# Fitting a minibinder to a helical patch on a barrel domain

How does a protein grip a surface made largely of alanine? Alanine offers only a methyl group, with no charge to pair and no side-chain hydrogen bond to make. That was the problem posed by this site on a stress-response A/B barrel domain-containing protein from Actinomycetes, where alanine-rich helices mixed with a few larger hydrophobic and polar residues.

Target sequence, possibly one domain of the full protein: MIFHINRLTPKANLGDEQVEACLDLLREVGETCPAVKSYVVGPHPVEGFAYGAVFVIEDLDGYYEYLNHPAHLRLELEGIGLLARFEAFDLTDSDDPEIKAKIEQVQARHFAEHPEIAALVAQAASFTRPGGEG

Starting minibinder, 93 residues long: MAKEVLERFGFPAEVARLELEDRPSVVAFVLAAGDPAEELADILERYRVGGFTVSLREVPGFLVVYLEHEDGSRVEEEEVARVLEEALERARQ

Computed backbone of the complex, before any changes:
Amino acid sequence: MIFHINRLTPKANLGDEQVEACLDLLREVGETCPAVKSYVVGPHPVEGFAYGAVFVIEDLDGYYEYLNHPAHLRLELEGIGLLARFEAFDLTDSDDPEIKAKIEQVQARHFAEHPEIAALVAQAASFTRPGGEG
Amino acid sequence: MAKEVLERFGFPAEVARLELEDRPSVVAFVLAAGDPAEELADILERYRVGGFTVSLREVPGFLVVYLEHEDGSRVEEEEVARVLEEALERARQ
Repeated sequence: MIFHINRLTPKANLGDEQVEACLDLLREVGETCPAVKSYVVGPHPVEGFAYGAVFVIEDLDGYYEYLNHPAHLRLELEGIGLLARFEAFDLTDSDDPEIKAKIEQVQARHFAEHPEIAALVAQAASFTRPGGEG
Repeated sequence: MAKEVLERFGFPAEVARLELEDRPSVVAFVLAAGDPAEELADILERYRVGGFTVSLREVPGFLVVYLEHEDGSRVEEEEVARVLEEALERARQ
């Protein structure tokens, strides 16, 4: 299992309806992507974040399907720019010592196929890299 | 235009715009992870036409170089290609 975790704070100039629409982009991924086994979207008032999300994904093939699902592409293209703060990371119960590198290879494949998304995400987000903070 | 200039000078990259973010003042160069993107950013910083800022970010597998008009005006494609060619030629000499 791979637990894909987002922590986020919407931009301060957004009204309540715009914030809810932002969260609905996350919920649409959970509701429509077959690779997502279950999901949570809710409050996370911790460390300067306001909300969090968890997407439960079975394996690396499911992870790639999730990243490239139309609802997730829409979340990246339309949602990232609404955030003042964003962090993404993965937890896993895999005992494969290579699992972190394999997850990053799937992410790199996604960005190779979508360079415009890479540019949006790189500007807005921090990713944890193997061997250190990026 | 800009992509072909970058490739000719040894910086294979994809060129991206932030149109959905309503940031016509930004163009991004997406390069495979390694030192080429840092070198490109250094060249653009050193030899750039005034009125741009240059920054560098990363995602898994890629480094991203951003070129941005300081005054918020749109960066035109012909301008991007010209700025790149001028900077890269100066760096070769």

The binder began with its strands laid against the target's helices, reaching from Gln107 to Gln123, while its Glu58 formed a salt bridge with the target's Arg129. Each design below added one mutation to the baseline, the best design up to that point. All structures and all gains or losses in binding were computed, and none was checked by experiment.

## 1. Ser55 to Arg

Changing Ser55 to Arg, on the binder's third strand, was predicted to improve binding. Serine had made no consistent contact with the target, whereas the longer arginine just grazed the target's Gln123. So faint a touch hardly explained the gain, though added reach or positive charge may have contributed. Arg55 entered the baseline.

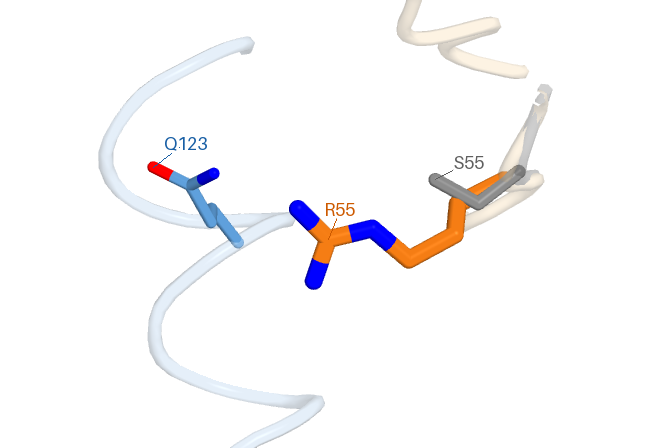
Ser55 to Arg near the target's Gln123, with the old side chain in gray, the new one in orange and target residues in blue. These views use one predicted model apiece and draw its polar contacts as dashes; the discussion ignores those that don't recur across predictions.

## 2. Val26 to Gln

On the second strand, Val26 to Gln was also expected to help. Valine had only brushed the target's Gln123, but glutamine formed a hydrogen bond with it. An amide can both donate and accept hydrogen bonds, which probably made it a better partner for another glutamine. The mutation was carried forward.

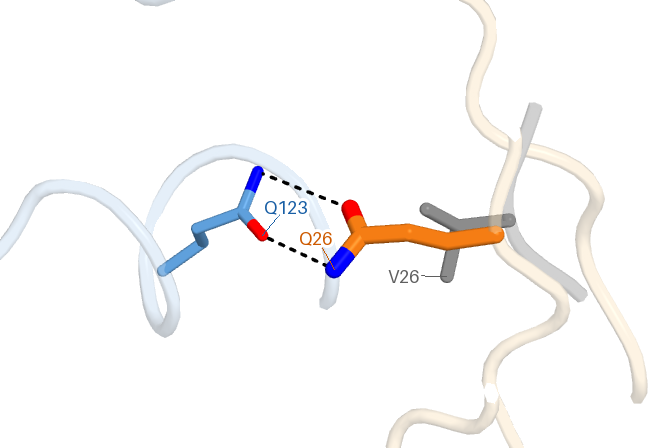
Val26 to Gln, shown with the target's Gln123.

## 3. Arg55 to Ser

Turning Arg55 back to Ser was predicted to impair binding severely. In the updated baseline, arginine had hydrogen-bonded to the target's Gln123, and serine made no lasting contact in its place. The binder's Asp22 also lost its packing and salt bridge with the target's Lys11, suggesting effects beyond the mutated position. Arginine stayed.

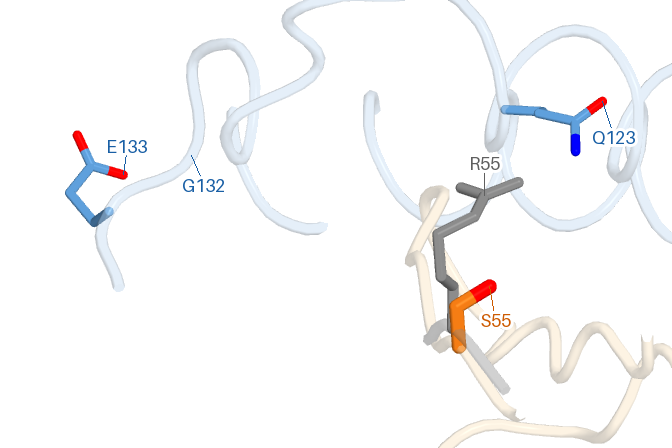
Arg55 to Ser beside the target's Gln123, Gly132 and Glu133.

## 4. Phe62 to Asn

Phe62 to Asn, on the fourth strand, left predicted binding about the same. The ring had rested against the target's Phe111 and Ala112, while asparagine instead hydrogen-bonded to the backbone of the target's Ala108. Elsewhere, the binder's Val30 gained contact with Ala118, and its Asp22 stopped packing against Lys11. These exchanges apparently balanced out, and the baseline kept Phe62.

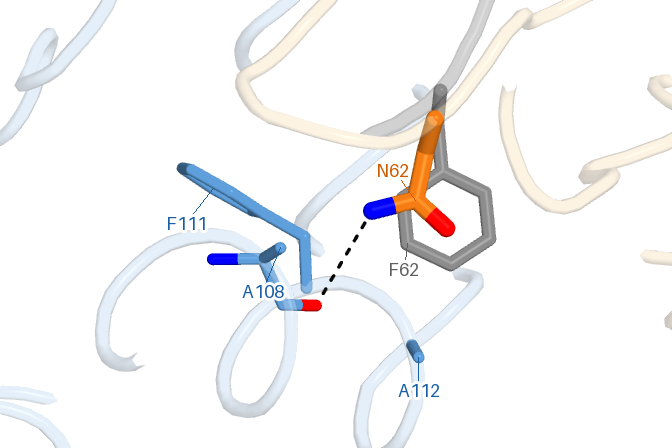
Phe62 to Asn with the target's Ala108, Phe111 and Ala112.

## 5. Pro60 to Phe

Replacing Pro60 with Phe was expected to hurt badly. Proline, in the loop between the third and fourth strands, had nestled against the target's Gln107 and Phe111. With phenylalanine, the binder could not be placed reliably. The swap added bulk and removed proline's restraint on the backbone, either of which could have spoiled the fit, and it was dropped.

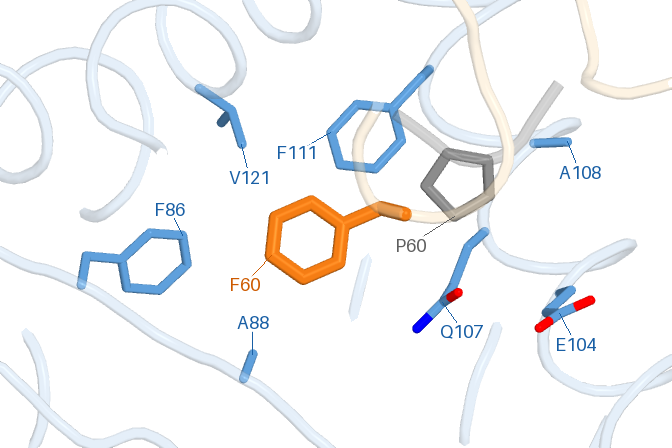
Pro60 to Phe among target residues including Gln107, Ala108 and Phe111.

## 6. Leu56 to Phe

Leu56 to Phe, on the third strand, was predicted to impair binding. Neither side chain stayed in contact with the target, yet the binder's Asp22 lost its packing against Lys11, as did its Arg23 against Gln123. The larger ring may have disturbed the binder's own structure, shifting that loop indirectly. Leucine was retained.

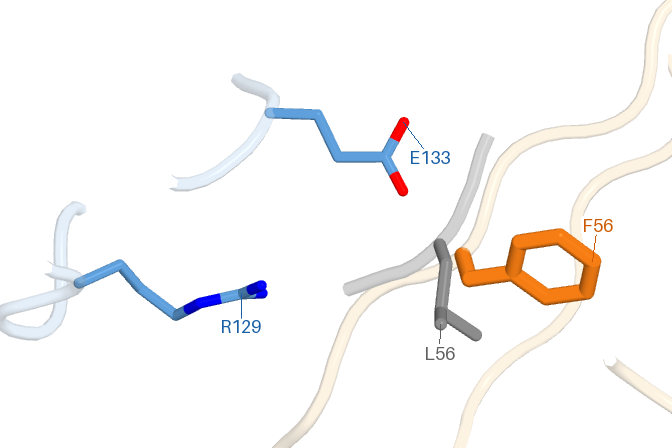
Leu56 to Phe, drawn with the target's Arg129 and Glu133.

## 7. Arg55 to Tyr

A large loss of binding was predicted for Arg55 to Tyr. Tyrosine still hydrogen-bonded to the target's Gln123, but the binder shifted position. Its Ala16 left the target's Glu116, and its Asp22 lost both packing and salt bridge with Lys11. The hydrogen bond alone was evidently not enough, and arginine may have offered a charge or flexible reach that both serine and tyrosine lacked. The baseline was unchanged.

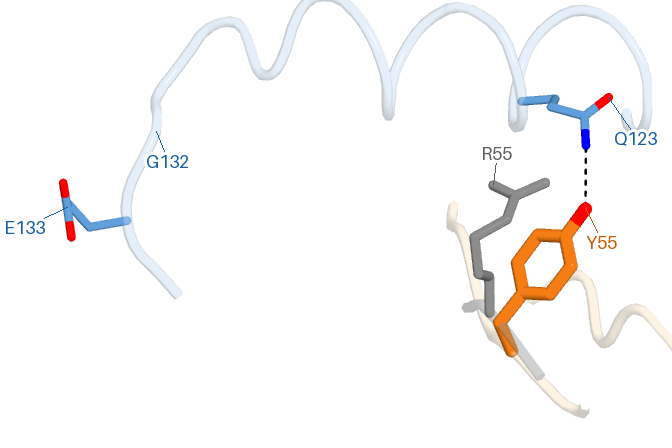
Arg55 to Tyr near the target's Gln123, Gly132 and Glu133.

## 8. Ala16 to Val

Ala16 to Val, on the first strand, was predicted to improve binding. Alanine had touched the target's Glu116, and valine kept that contact while also reaching Pro115. Its extra methyl groups plausibly filled space beside the nonpolar proline ring, and its branched shape suited a strand. The binder's Glu58 also gained packing against Arg129, although Arg55 lost its hydrogen bond to Gln123. This design became the baseline.

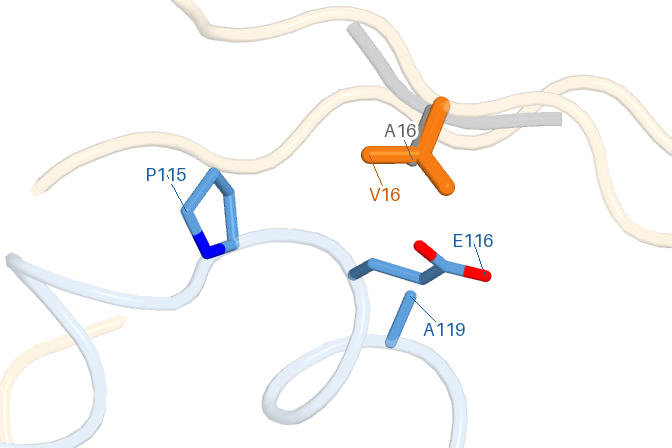
Ala16 to Val with the target's Pro115, Glu116 and Ala119.

## 9. Tyr66 to Gln

Swapping Tyr66 for Gln on the fourth strand was expected to hurt greatly. Tyrosine had lain against the target's Ala119 and Gln123 and hydrogen-bonded to their backbone. The glutamine variant gave no dependable binding arrangement. Although it could form hydrogen bonds, glutamine probably could not replace a broad ring holding a hydroxyl in position, so tyrosine remained.

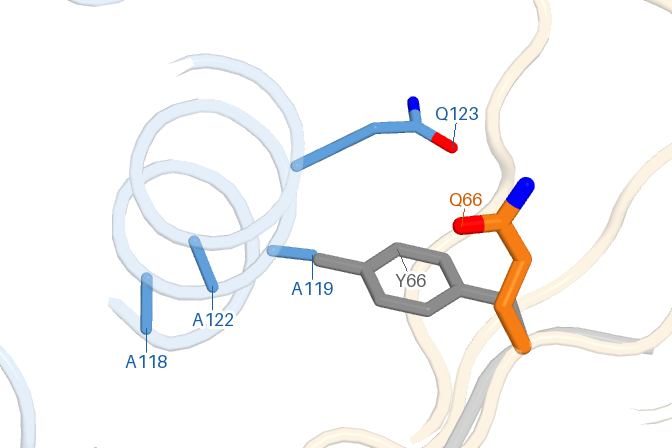
Tyr66 to Gln, overlaid on the earlier design's pose, with the target's Ala118, Ala119, Ala122 and Gln123.

## 10. Pro60 to Asn

Pro60 to Asn was predicted to impair binding sharply. Asparagine kept proline's contact with the target's Phe111 and hydrogen-bonded to Gln107, but the binder moved. Its Arg23 lost a hydrogen bond to Gln123, and its Glu58 lost both packing and salt bridge with Arg129. Since a bulky and a small polar replacement both fared poorly, proline's control of the loop shape seemed the likelier explanation. Pro60 stayed.

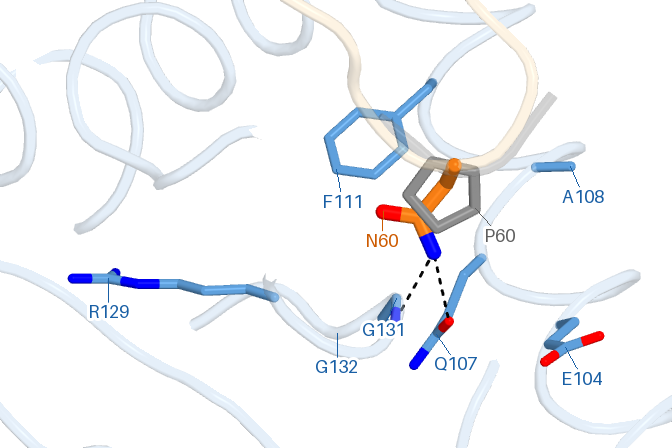
Pro60 to Asn among target residues including Gln107, Phe111 and Arg129.

## 11. Leu63 to Phe

Leu63 to Phe, on the fourth strand, was expected to make little difference. Neither residue consistently touched the target. The binder's Val16 picked up contact with Ala119, while Glu58 and Phe62 stopped packing against the target's Arg129 and Ala108, respectively. The position appeared to tolerate the ring without benefiting, and the mutation was not kept.

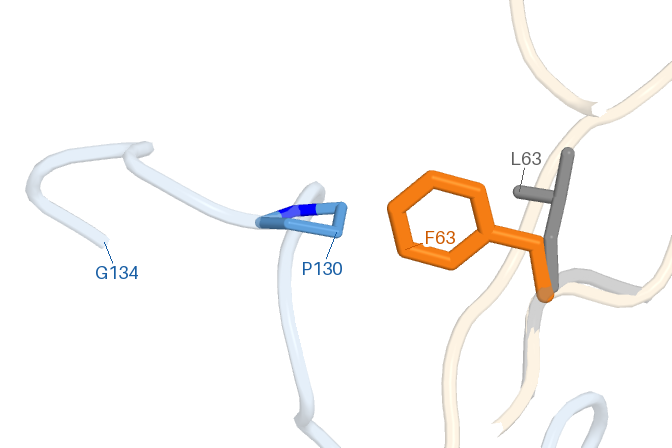
Leu63 to Phe, shown with the target's Pro130 and Gly134.

## 12. Val59 to Ala

Trimming Val59 to Ala on the third strand was predicted to impair binding heavily. Valine had sat among the target's Phe111, Ala118, Val121 and Ala122, whereas alanine touched only Phe127. The smaller side chain presumably left this hydrophobic patch underfilled, and the return of the hydrogen bond from the binder's Arg55 to Gln123 did not compensate. Valine was retained.

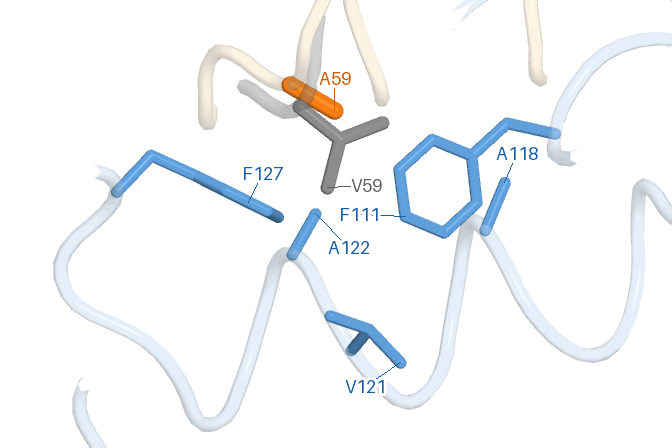
Val59 to Ala with the target's Phe111, Ala118, Val121, Ala122 and Phe127.

## 13. Val64 to Arg

For Val64 to Arg, on the fourth strand, the prediction was a steep loss of binding. Valine had fitted against the target's Ala119 and Ala122, and with arginine no trustworthy complex emerged. Those alanines likely offered neither room for a long side chain nor a partner for its charge. The mutation was discarded.

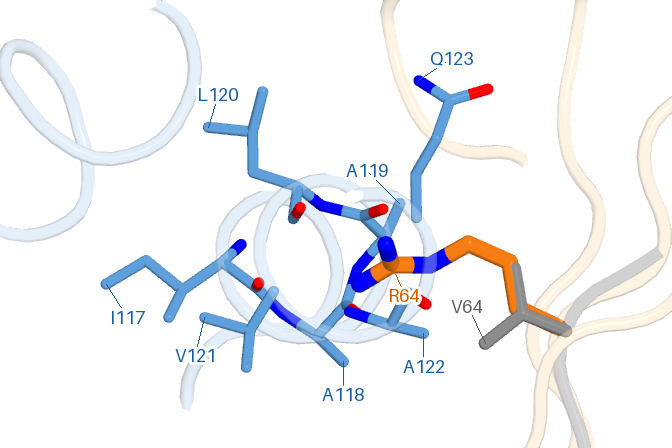
Val64 to Arg, overlaid on the earlier design's pose, beside target residues Ile117 through Gln123.

## 14. Arg57 to Gln

Arg57 to Gln, on the third strand, was expected to hurt substantially. Arginine had leaned on the target's Ala122, and without it the binder's placement became uncertain. That modest contact did not explain so large an effect, although arginine's length or charge may have mattered. The baseline kept Arg57.

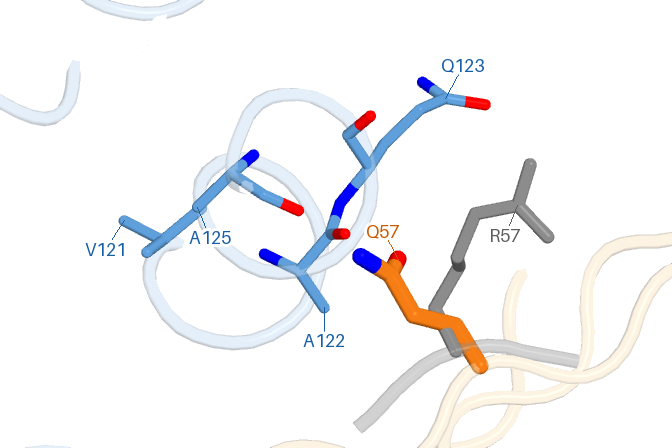
Arg57 to Gln, overlaid on the earlier design's pose, with the target's Val121, Ala122, Gln123 and Ala125.

## 15. Val59 to Leu

Enlarging Val59 to Leu was predicted to impair binding. Leucine met the same target residues as valine, and the binder's Val16 gained contact with Ala119. However, its Val64 lost contact with that alanine, and its Arg23 lost the hydrogen bond to Gln123. Taken with the alanine result, this suggested a patch suited to valine's size and shape, and Val59 remained.

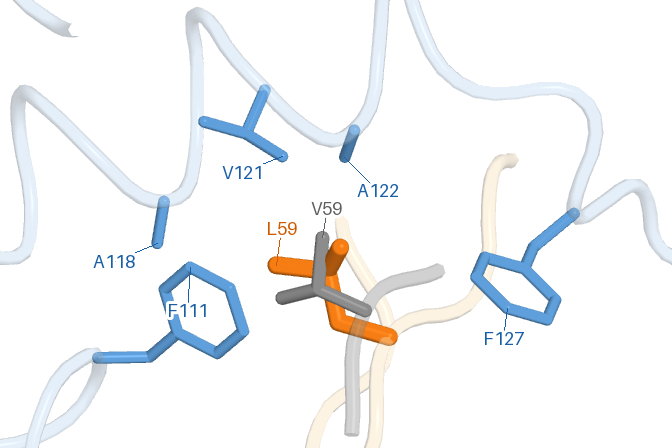
Val59 to Leu with the target's Phe111, Ala118, Val121, Ala122 and Phe127.

## 16. Gln26 to Leu

Mutating Gln26 to Leu was expected to hurt. Glutamine's hydrogen bond to the target's Gln123 disappeared, and leucine found no stable contact. The binder's Arg23 also let go of Gln123, and Tyr66 stopped packing against Ala119. With both valine and leucine trailing glutamine, the position appeared to need a polar tip, so Gln26 stayed.

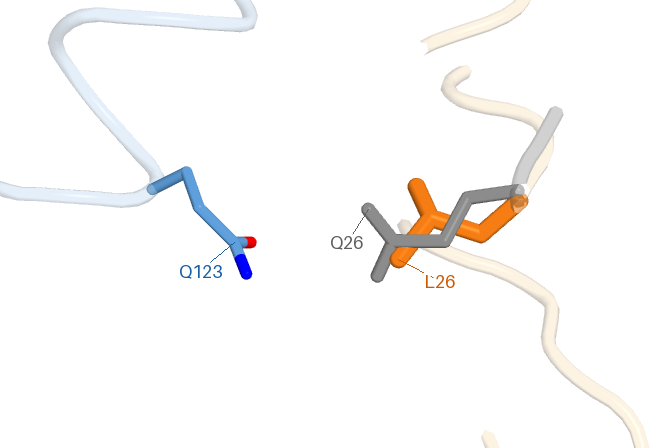
Gln26 to Leu, shown with the target's Gln123.

## What the predictions favored

The best design overall was design 8, combining Ala16 to Val, Val26 to Gln and Ser55 to Arg. It was predicted to bind far better than the starting binder, with a confidently modelled interface.

Final sequence: MAKEVLERFGFPAEVVRLELEDRPSQVAFVLAAGDPAEELADILERYRVGGFTVRLREVPGFLVVYLEHEDGSRVEEEEVARVLEEALERARQ

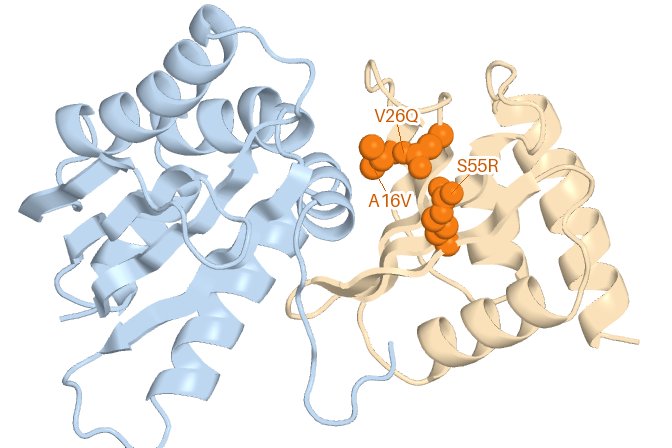
The whole final complex, with the target in pale blue, the binder in pale orange and side chains that differ from the start as orange spheres.

The predictions favored compact hydrophobic side chains against the target's helices. The binder's Val59 suited the patch formed by Phe111, Ala118, Val121 and Ala122, its Val64 covered Ala119 and Ala122, and its Val16 reached Pro115 and Glu116. Beside them, the binder did best with the rigid Pro60 against Gln107 and Phe111, and with Tyr66 supplying both a ring and hydrogen bonding to the target's backbone.

Around that core, polar partners were favored. The target's Gln123 made hydrogen bonds with the binder's Gln26 and Arg23, while its Lys11 and Arg129 formed salt bridges with the binder's Asp22 and Glu58, though only Gln26 among these was tested directly. Arginine was preferred at binder positions 55 and 57 for reasons the contacts left partly unexplained, whereas positions 62 and 63 each tolerated a substitution.

The changes to avoid, on these predictions, were resizing Val59, replacing Pro60, removing the ring of Tyr66, putting a long charged residue at 64, making 26 hydrophobic, adding bulk at 56, and giving up Arg55 or Arg57.